Designing a minibinder against an Allokutzneria rhodanese-related sulfurtransferase

An acidic surface made largely of loops is hard to grip: its carboxylates are already well served by water, and its backbone may be mobile. This was the problem posed by a site on the rhodanese-related sulfurtransferase from Allokutzneria, where aspartates, glutamates and glycines lay among a few hydrophobic residues. All structures and binding effects described here were computed, and none was measured experimentally.

The target sequence was: MTRVAANPAEPSAAAAHFRHLLSVETDPADLRADMEDGEGGFLVLDVRAPEHYAAGHIPGAISLPAKDITAETTRDLPRGDVLVTYCWGPGCNGADKGALKLAELGFTVKKLIGGFQTWRWDRHPVETGTDQERG

The starting minibinder, 63 residues long, was: GVEEVAETIRRHAKILSRHPKIFAFHARNKIEDYRREGGSEEEIRRLEALAEELHREVERRAQ

Predicted complex (target, then binder):
């Protein structure tokens, strides 16, 4: 038995786990396609520091640092949309922390797999702008 | 240039298709950035007209 083959989950347990993951995560390809379709139903939140947002962000994203997520700062966010959080990428758990705070406030949330790093690596569109876009 | 800013505003209208206040905020900021970069008054008026037209469309989609 190799390291890779050791102790795999039963098929039904694995299915439940991955069904759950698909319910709380989305990827750059699906996000890009939905942005181009224009149907709406989601809003992207950049939970990095504002200077990172200004240096480069996903088009249409709102700058809302994870540390600033509160009932007050989220008062005007749409409860009927899926809020999609992203941070820098795999080495950063800011998107998880932001999604947790939003879920605890009653929002429907997903995390963007791979964050801004993967978005750029896949050569999807990037915009720049200062804190003026968030205030 | 002006055509790049216009394309950005159009893209935002699709992305933020049901969020008129957020769309307007982003559009205003993009136009002001272009003004600071030296955009002409004619170009600014053109961008403002585009943003206003798209804002009404986004408002309609939001209800």
């Amino acid at each position: 038995m190799t390291r890779v083959a050791a102790n795999p989950a039963e098929p039904s347990a694995a299915a439940a786990h991955f069904r759950h993951l698909l319910s709380v995560e989305t990827d750059p390809a699906d996000l890009r396609a939905d942005m181009e379709d224009g149907e709406g139903g989601f809003l992207v939140l950049d939970v990095r520091a504002p200077e990172h947002y200004a240096a480069g962000h996903i088009p249409g994203a709102i700058s809302l640092p994870a540390k600033d997520i509160t009932a007050e700062t989220t008062r005007d966010l749409p409860r009927g949309d899926v809020l999609v959080t992203y941070c820098w990428g795999p080495g950063c758990n800011g998107a998880d922390k932001g999604a947790l705070k939003l879920a605890e406030l009653g929002f429907t949330v997903k995390k963007l797999i791979g964050g801004f790093q993967t978005w750029r690596w896949d050569r999807h569109p990037v915009e720049t702008g200062t804190d003026q876009e968030r205030g | 240039g002006v055509e790049e800013v216009a394309e950005t505003i159009r893209r935002h209208a699709k992305i933020l298709s049901r969020h008129p206040k957020i769309f307007a905020f982003h559009a205003r900021n993009k136009i002001e950035d272009y003004r600071r970069e030296g955009g002409s008054e004619e170009e600014i008026r053109r961008l403002e007209a585009l943003a206003e037209e798209l804002h009404r469309e986004v408002e309609r989609r939001a209800q």

This binder could not be placed reliably on the target. It served as the initial working design, meaning the best so far, on which each mutant was built and against which it was judged. All replacements were in the binder.

Mutant 1. The loop replacements p.Ser17Asp/p.Arg18Tyr were predicted to impair binding. Neither the start nor the mutant had a dependable binding geometry, so no contacts could explain the result. Adding a carboxylate while removing an arginine made the binder more negative, which may have suited the acidic site poorly. The start remained the working design.

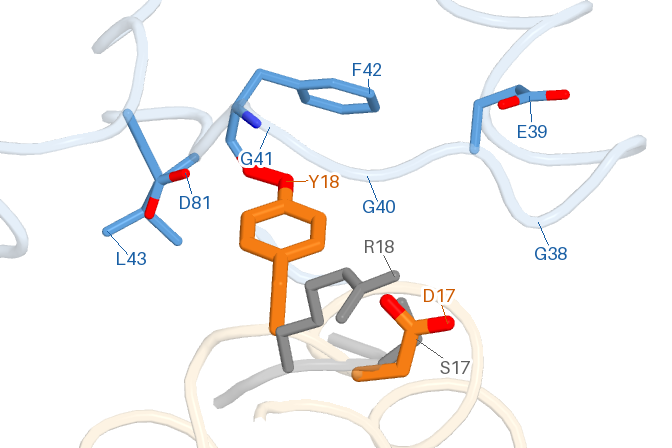
Binder replacements p.Ser17Asp/p.Arg18Tyr are shown near target Glu39, Phe42 and Asp81, with old side chains gray, new ones orange and target residues blue. Dashes in these pictures mark polar contacts in a single prediction; a bond that most other predictions lack is treated as absent in the text.

Mutant 2. In the second helix, p.Phe25Arg was predicted to improve binding greatly. With phenylalanine the binder had no settled position; with arginine it docked, and Arg25 formed a salt bridge with target Asp131. A long, positive side chain probably supplied an anchor that the neutral ring could not. This mutant became the working design.

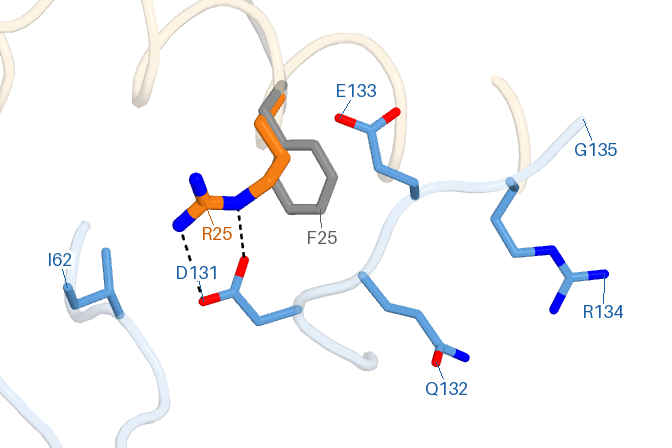
Binder p.Phe25Arg is shown with target Ile62 and the stretch from Asp131 to Gly135.

Mutant 3. The pair p.Arg11Tyr/p.Arg25Tyr was computed to be unfavorable. In the first helix, Arg11 had only grazed target Pro59 and Glu127, whereas Tyr11 lay against Pro59 and hydrogen-bonded to Glu36. Tyr25 traded the salt bridge for hydrogen bonds to target Asp131 and the Gln132 backbone. Binder Lys30 also lost its salt bridge to target Glu127. The new neutral contacts apparently did not repay the lost charge pairing, and both arginines stayed.

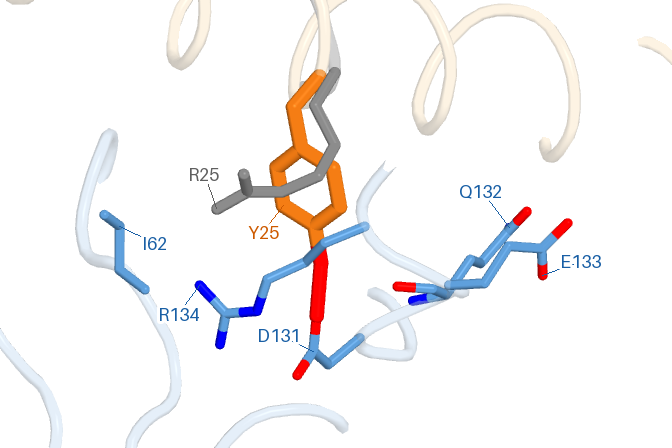
Binder p.Arg25Tyr appears beside target Asp131, Gln132 and Arg134.

Mutant 4. Combining p.His19Tyr/p.Asn29Pro was predicted to impair binding severely. In the binder's loop, His19 had rested on target Pro78 and hydrogen-bonded to Asp81, while Asn29 in the second helix had bonded to the target's Gln132 backbone. The mutant could not be docked reliably and was dropped. Proline lacks a backbone amide hydrogen and may have distorted the helix, although its effect was not isolated.

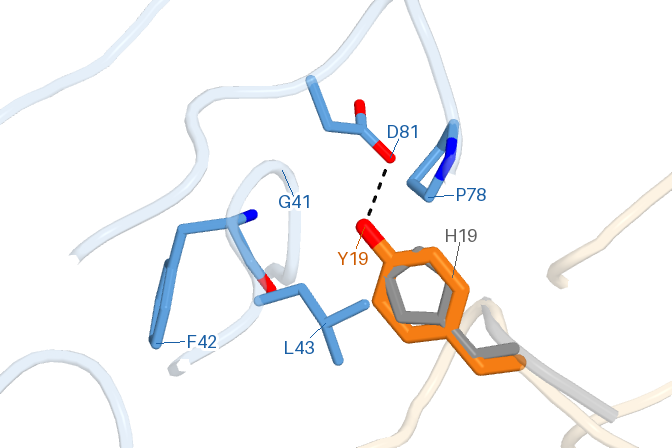
Binder p.His19Tyr is drawn among target Phe42, Leu43, Pro78 and Asp81.

Mutant 5. Across the first helix and loop, p.Thr8Arg/p.His12Asn/p.Lys14Tyr/p.Leu16Met was computed to be highly unfavorable. Binder Thr8 had brushed target Glu127, and His12 had hydrogen-bonded to it. Lys14 had formed a salt bridge with target Glu36, and Leu16 had covered target Gly60. No trustworthy arrangement remained, so the blame could not be divided, and none of the replacements was kept.

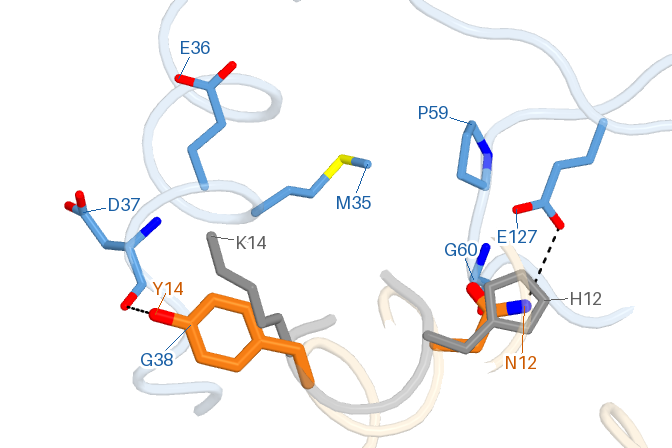
Binder p.His12Asn/p.Lys14Tyr is shown near target Glu36, Pro59, Gly60 and Glu127.

Mutant 6. The replacements p.Lys14Glu/p.Arg18Lys were predicted to impair binding. Lys14 had engaged both the carboxylate and the backbone of target Glu36, but Glu14 merely skimmed target Met35 and Gly38. Arg18's hydrogen bond to the target's Glu39 backbone dwindled to a light touch from Lys18. Charge reversal beside an acidic residue was a plausible cause, and the working design stood.

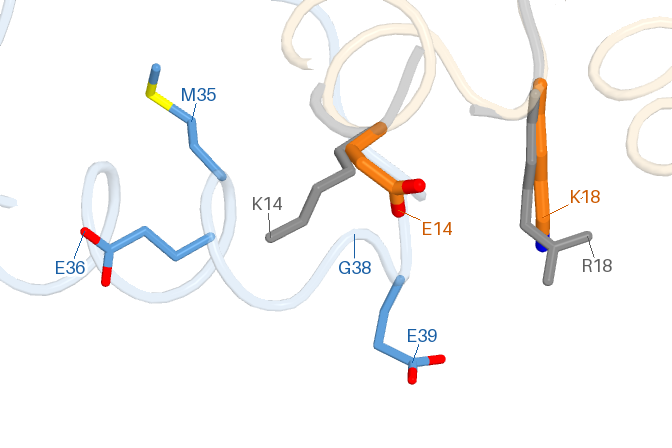
Binder p.Lys14Glu/p.Arg18Lys appears with target Met35, Glu36, Gly38 and Glu39.

Mutant 7. The set p.Lys14Leu/p.Ile15His/p.Leu16Thr/p.His26Trp was computed to be strongly unfavorable. It removed the lysine paired with target Glu36, the isoleucine seated on target Met35 and Pro59, and the leucine over target Gly60. It also enlarged the second-helix residue that had fitted against Gly60 and hydrogen-bonded to target Asp131. Any of these changes might have contributed to the loss of a defined complex, and the set was discarded.

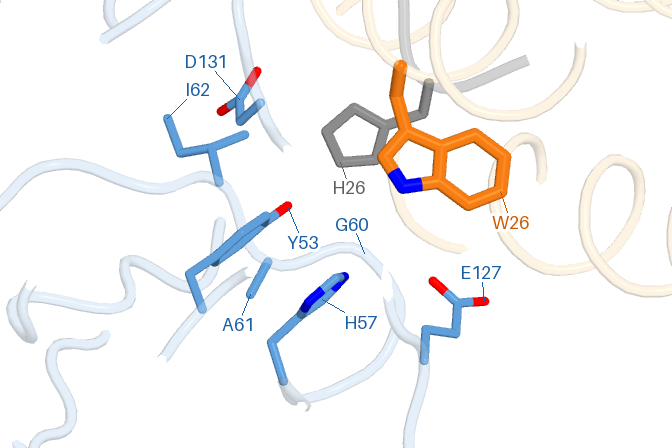
Binder p.His26Trp is drawn with target Gly60, Ile62, Glu127 and Asp131.

Mutant 8. On its own, p.His19Met was predicted to impair binding. Methionine spread over target Phe42, Leu43, Pro78 and Asp81, reaching more of the hydrophobic patch than histidine had, but it gave up the hydrogen bond to Asp81. Contacts elsewhere shifted too. The result suggested that broader packing alone was insufficient at a patch edged by a carboxylate. His19 was retained.

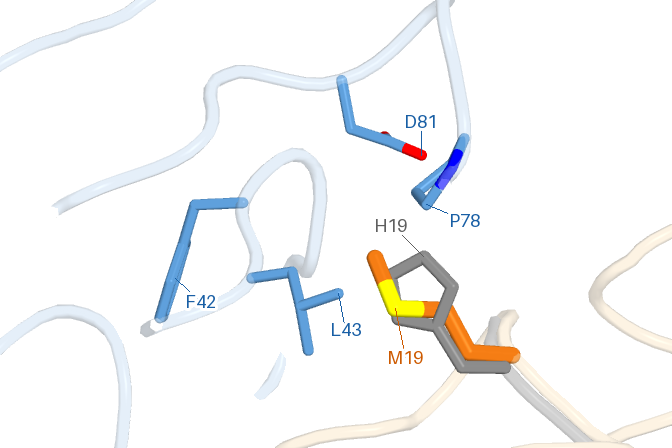
Binder p.His19Met is shown against target Phe42, Leu43, Pro78 and Asp81.

Mutant 9. In the loop, p.Leu16Asn/p.Arg18Lys was computed to be favorable. Where leucine had simply leaned on target Gly60, Asn16 hydrogen-bonded to its backbone, and Lys18 preserved the bond to the target's Glu39 backbone. Binder His26 switched its hydrogen bond from target Asp131 to Gly60, while binder Lys30 lost its salt bridge. Glycine leaves its backbone accessible, which may have suited a small amide, though the gain belonged to the pair. Both entered the working design.

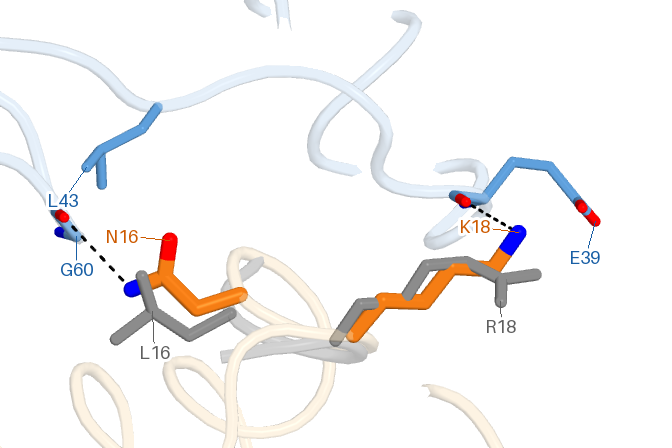
Binder p.Leu16Asn/p.Arg18Lys appears near target Glu39, Leu43 and Gly60.

Mutant 10. Together, p.His19Tyr/p.Lys30Arg were predicted to impair binding. Tyr19 kept histidine's contacts with target Pro78 and Asp81, including the hydrogen bond, and extended to Phe42 and Leu43. In the second helix, however, Lys30 had bonded to the target's Thr128 backbone, and Arg30 found no lasting partner. Binder Lys14, Arg25 and His26 also lost contacts. These losses may have outweighed the added packing, and the working design was unchanged.

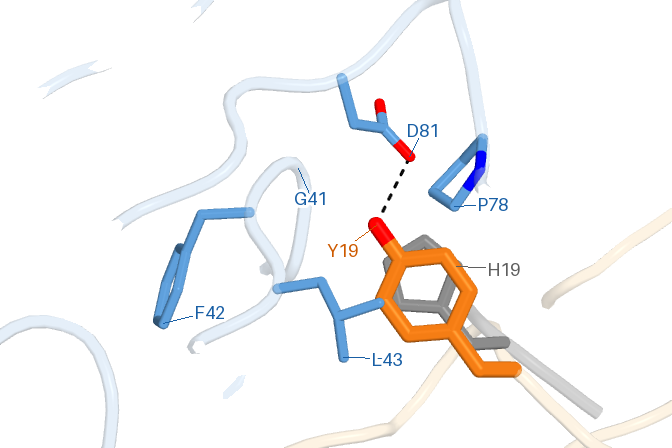
Binder p.His19Tyr is shown with target Gly41, Phe42, Leu43, Pro78 and Asp81.

Mutant 11. The combination p.Thr8Ile/p.His12Asn/p.His19Tyr/p.Lys30Arg was predicted to improve binding greatly. Ile8 settled against target Glu127, which threonine had scarcely reached, and Asn12 relinquished histidine's hydrogen bond to that glutamate. Arg30 now formed a salt bridge with Glu127 and bonded to the target's Thr130 backbone, while binder His26 also turned to Glu127. Tyr19 covered the hydrophobic patch, bonding to target Asp81 and the Phe42 backbone. Only Ile8 and Asn12 distinguished this mutant from the previous one, so together they may have opened Glu127 to new partners. All four replacements were carried forward.

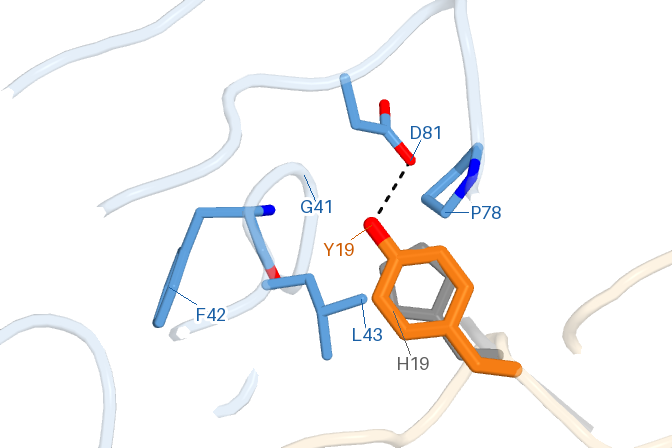
Binder p.His19Tyr is drawn beside target Phe42, Leu43, Pro78 and Asp81.

Mutant 12. The single replacement p.Ile8Tyr was computed to be highly unfavorable. Tyrosine lay against target Glu127 as isoleucine had, so that contact did not explain the drop. Nearby, binder Asn12 gained a hydrogen bond to Glu127, binder His26 lost its own, and binder Arg11 lost its packing against target Pro59. The rigid ring perhaps disturbed the arrangement around the glutamate. Ile8 stayed.

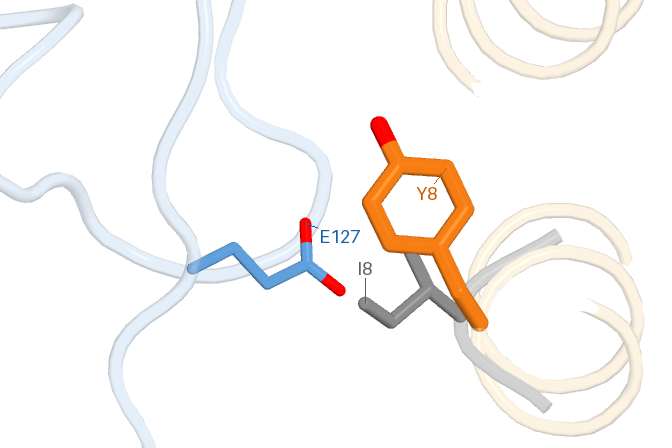
Binder p.Ile8Tyr appears next to target Glu127.

Mutant 13. Introducing p.Ile8Asn/p.Arg25Asn/p.Asn29Ser/p.Arg30Leu was predicted to impair binding severely. Arg25 and Arg30 had paired with target Asp131 and Glu127, Ile8 had flanked Glu127, and Asn29 had nestled along target Thr130 to Gln132. The mutant had no credible docking position, plausibly because it gave up so much of the hold on this acidic loop. It was set aside.

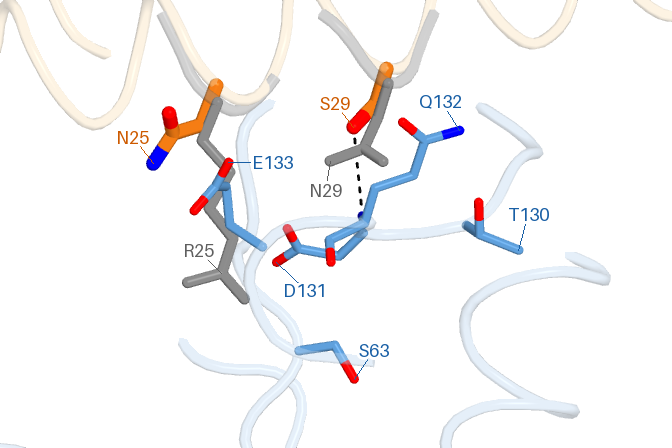
Binder p.Arg25Asn/p.Asn29Ser is shown with target Ser63 and Thr130 to Glu133.

Mutant 14. The set p.Lys14Leu/p.Ser17Glu/p.Arg25His/p.Asp33Asn was computed to be very unfavorable. Previously, binder Lys14 and Ser17 had bonded to the target backbone at Glu36 and Gly38, Arg25 had held target Asp131, and Asp33 had bonded to target Thr130. The new placement was too uncertain to interpret, although lost hydrogen bonds and reduced positive charge were reasonable suspects. The working design was kept.

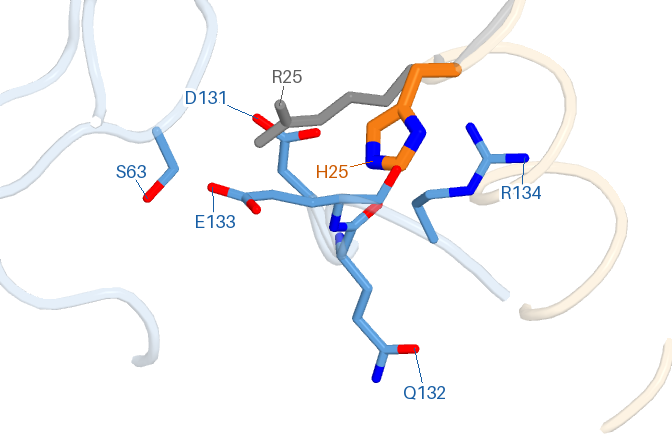
Binder p.Arg25His, laid onto the earlier design's pose, is shown near target Asp131, Gln132 and Glu133.

Mutant 15. In the second helix, p.Arg25Lys/p.Arg30Leu was predicted to impair binding greatly. Lys25 preserved both the salt bridge and the backbone hydrogen bond with target Asp131. Leu30, by contrast, kept none of arginine's contacts with target Glu127, Gly129 and Thr130, and binder His26 lost its bond to Glu127. Position 30 therefore seemed the likelier cause, without proving that lysine was harmless at 25. Both arginines remained.

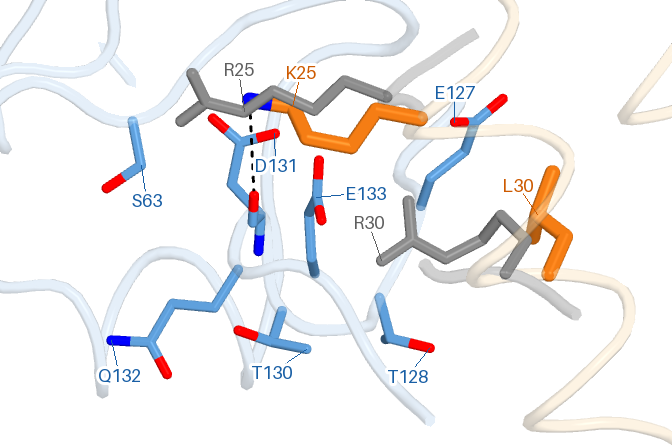
Binder p.Arg25Lys/p.Arg30Leu is drawn with target Glu127, Thr130, Asp131 and Glu133.

Mutant 16. The replacements p.Ile8Arg/p.Arg28Glu/p.Asn29Gly/p.Arg30Gln were computed to be unfavorable and were not adopted. Arg8 still rested on target Glu127, but Glu28 and Gly29 lost the bonds to the target backbone at Glu133 and Gln132. Gln30 only brushed Glu127, with no salt bridge, and binder Asp33 lost its bonds to target Thr130. The second helix apparently loosened its grip, though the contacts did not explain why the penalty was milder than in the previous mutant.

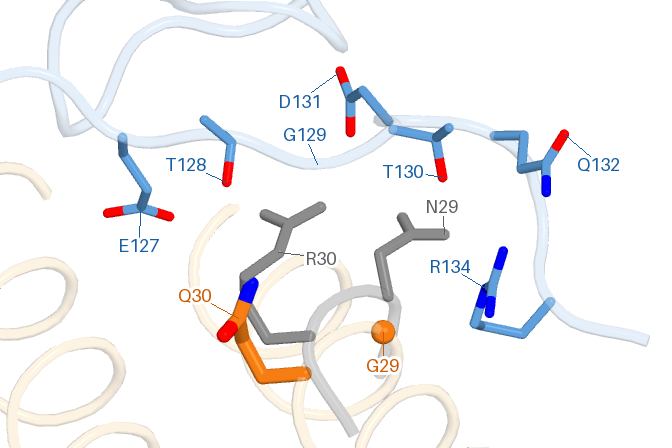
Binder p.Asn29Gly/p.Arg30Gln appears along the target stretch from Glu127 to Gln132.

Mutant 17. The pair p.Arg30Ser/p.Arg36Gln was predicted to impair binding sharply. Neither new side chain kept a persistent contact. Binder Arg36 had only grazed target Thr130, whereas Arg30 had paired with target Glu127, so the short, neutral serine probably mattered more. Binder Arg25, Asn29 and Asp33 also lost contacts along the same target loop. The pair was rejected.

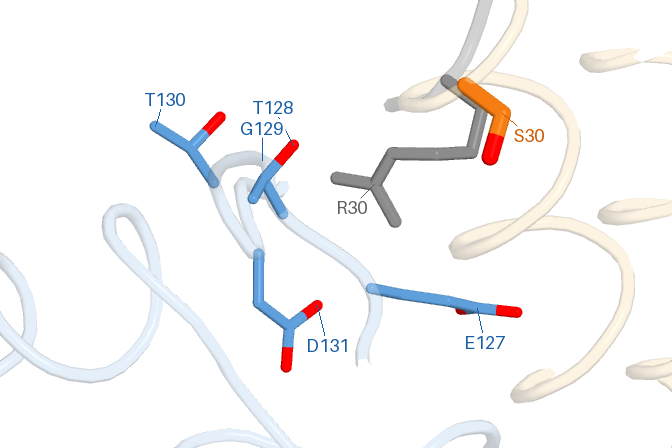
Binder p.Arg30Ser is shown beside target Glu127 to Asp131.

Mutant 18. The combination p.Asn12Met/p.Lys14Leu/p.Lys18Glu/p.Arg25Tyr was computed to be strongly unfavorable. Binder Asn12 and Lys18 had made only glancing contact with target Gly60 and Glu39, but Lys14 and Arg25 had held target Glu36 and Asp131. No reliable complex emerged, perhaps because removing three positive charges and adding a negative one weakened attraction to the acidic surface. The mutant was discarded.

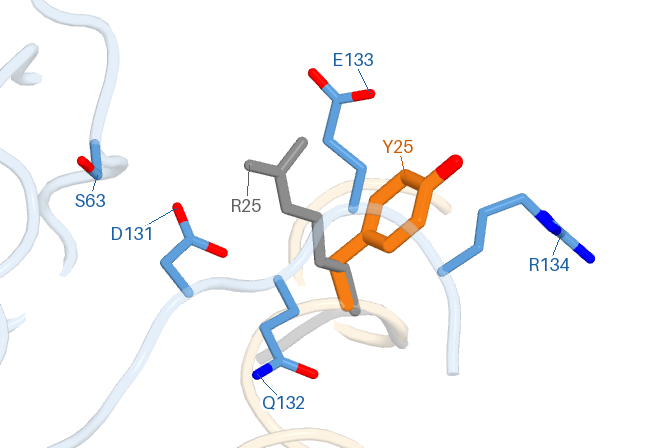
Binder p.Arg25Tyr, superimposed on the earlier design's pose, is drawn with target Ser63 and Asp131 to Arg134.

The best design overall was mutant 11, which carried p.Thr8Ile/p.His12Asn/p.Leu16Asn/p.Arg18Lys/p.His19Tyr/p.Phe25Arg/p.Lys30Arg relative to the start. Its interface was modelled with confidence, and it was predicted to bind far better than the starting binder.

Its sequence was: GVEEVAEIIRRNAKINSKYPKIFARHARNRIEDYRREGGSEEEIRRLEALAEELHREVERRAQ

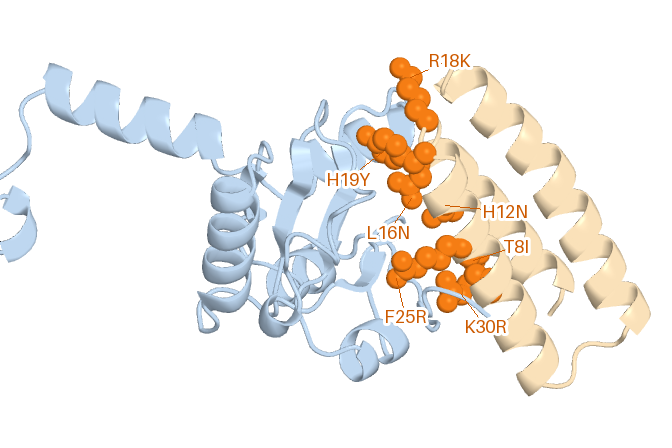
The whole final complex is shown with the target pale blue, the binder pale orange and the side chains that differ from the start as orange spheres.

The predictions favored a binder whose second helix met the target's acidic loop with long, positive side chains: Arg25 at target Asp131 and Arg30 at target Glu127. Arg25 had the clearest support, from a single replacement. Arg30 depended on its surroundings, engaging Glu127 once Ile8 and Asn12 were present. Binder His26, Arg28, Asn29 and Asp33 added hydrogen bonds along the same loop, many of them to its backbone.

Elsewhere, the favored binder placed Lys14 by target Glu36, the aliphatic Ile15 on target Met35 and Pro59, and the small, polar Asn16 and Ser17 against the backbones of target Gly60 and Gly38. Position 19 appeared to need both packing and a hydrogen bond to target Asp81. Tyrosine supplied both, although it was part of a gain only in one combination.

The predictions argued against tyrosine at binder position 8 and methionine at 19. Less directly, from combined replacements, they argued against removing positive charge at 14, 25 or 30, and against putting proline or glycine into the helix at 29.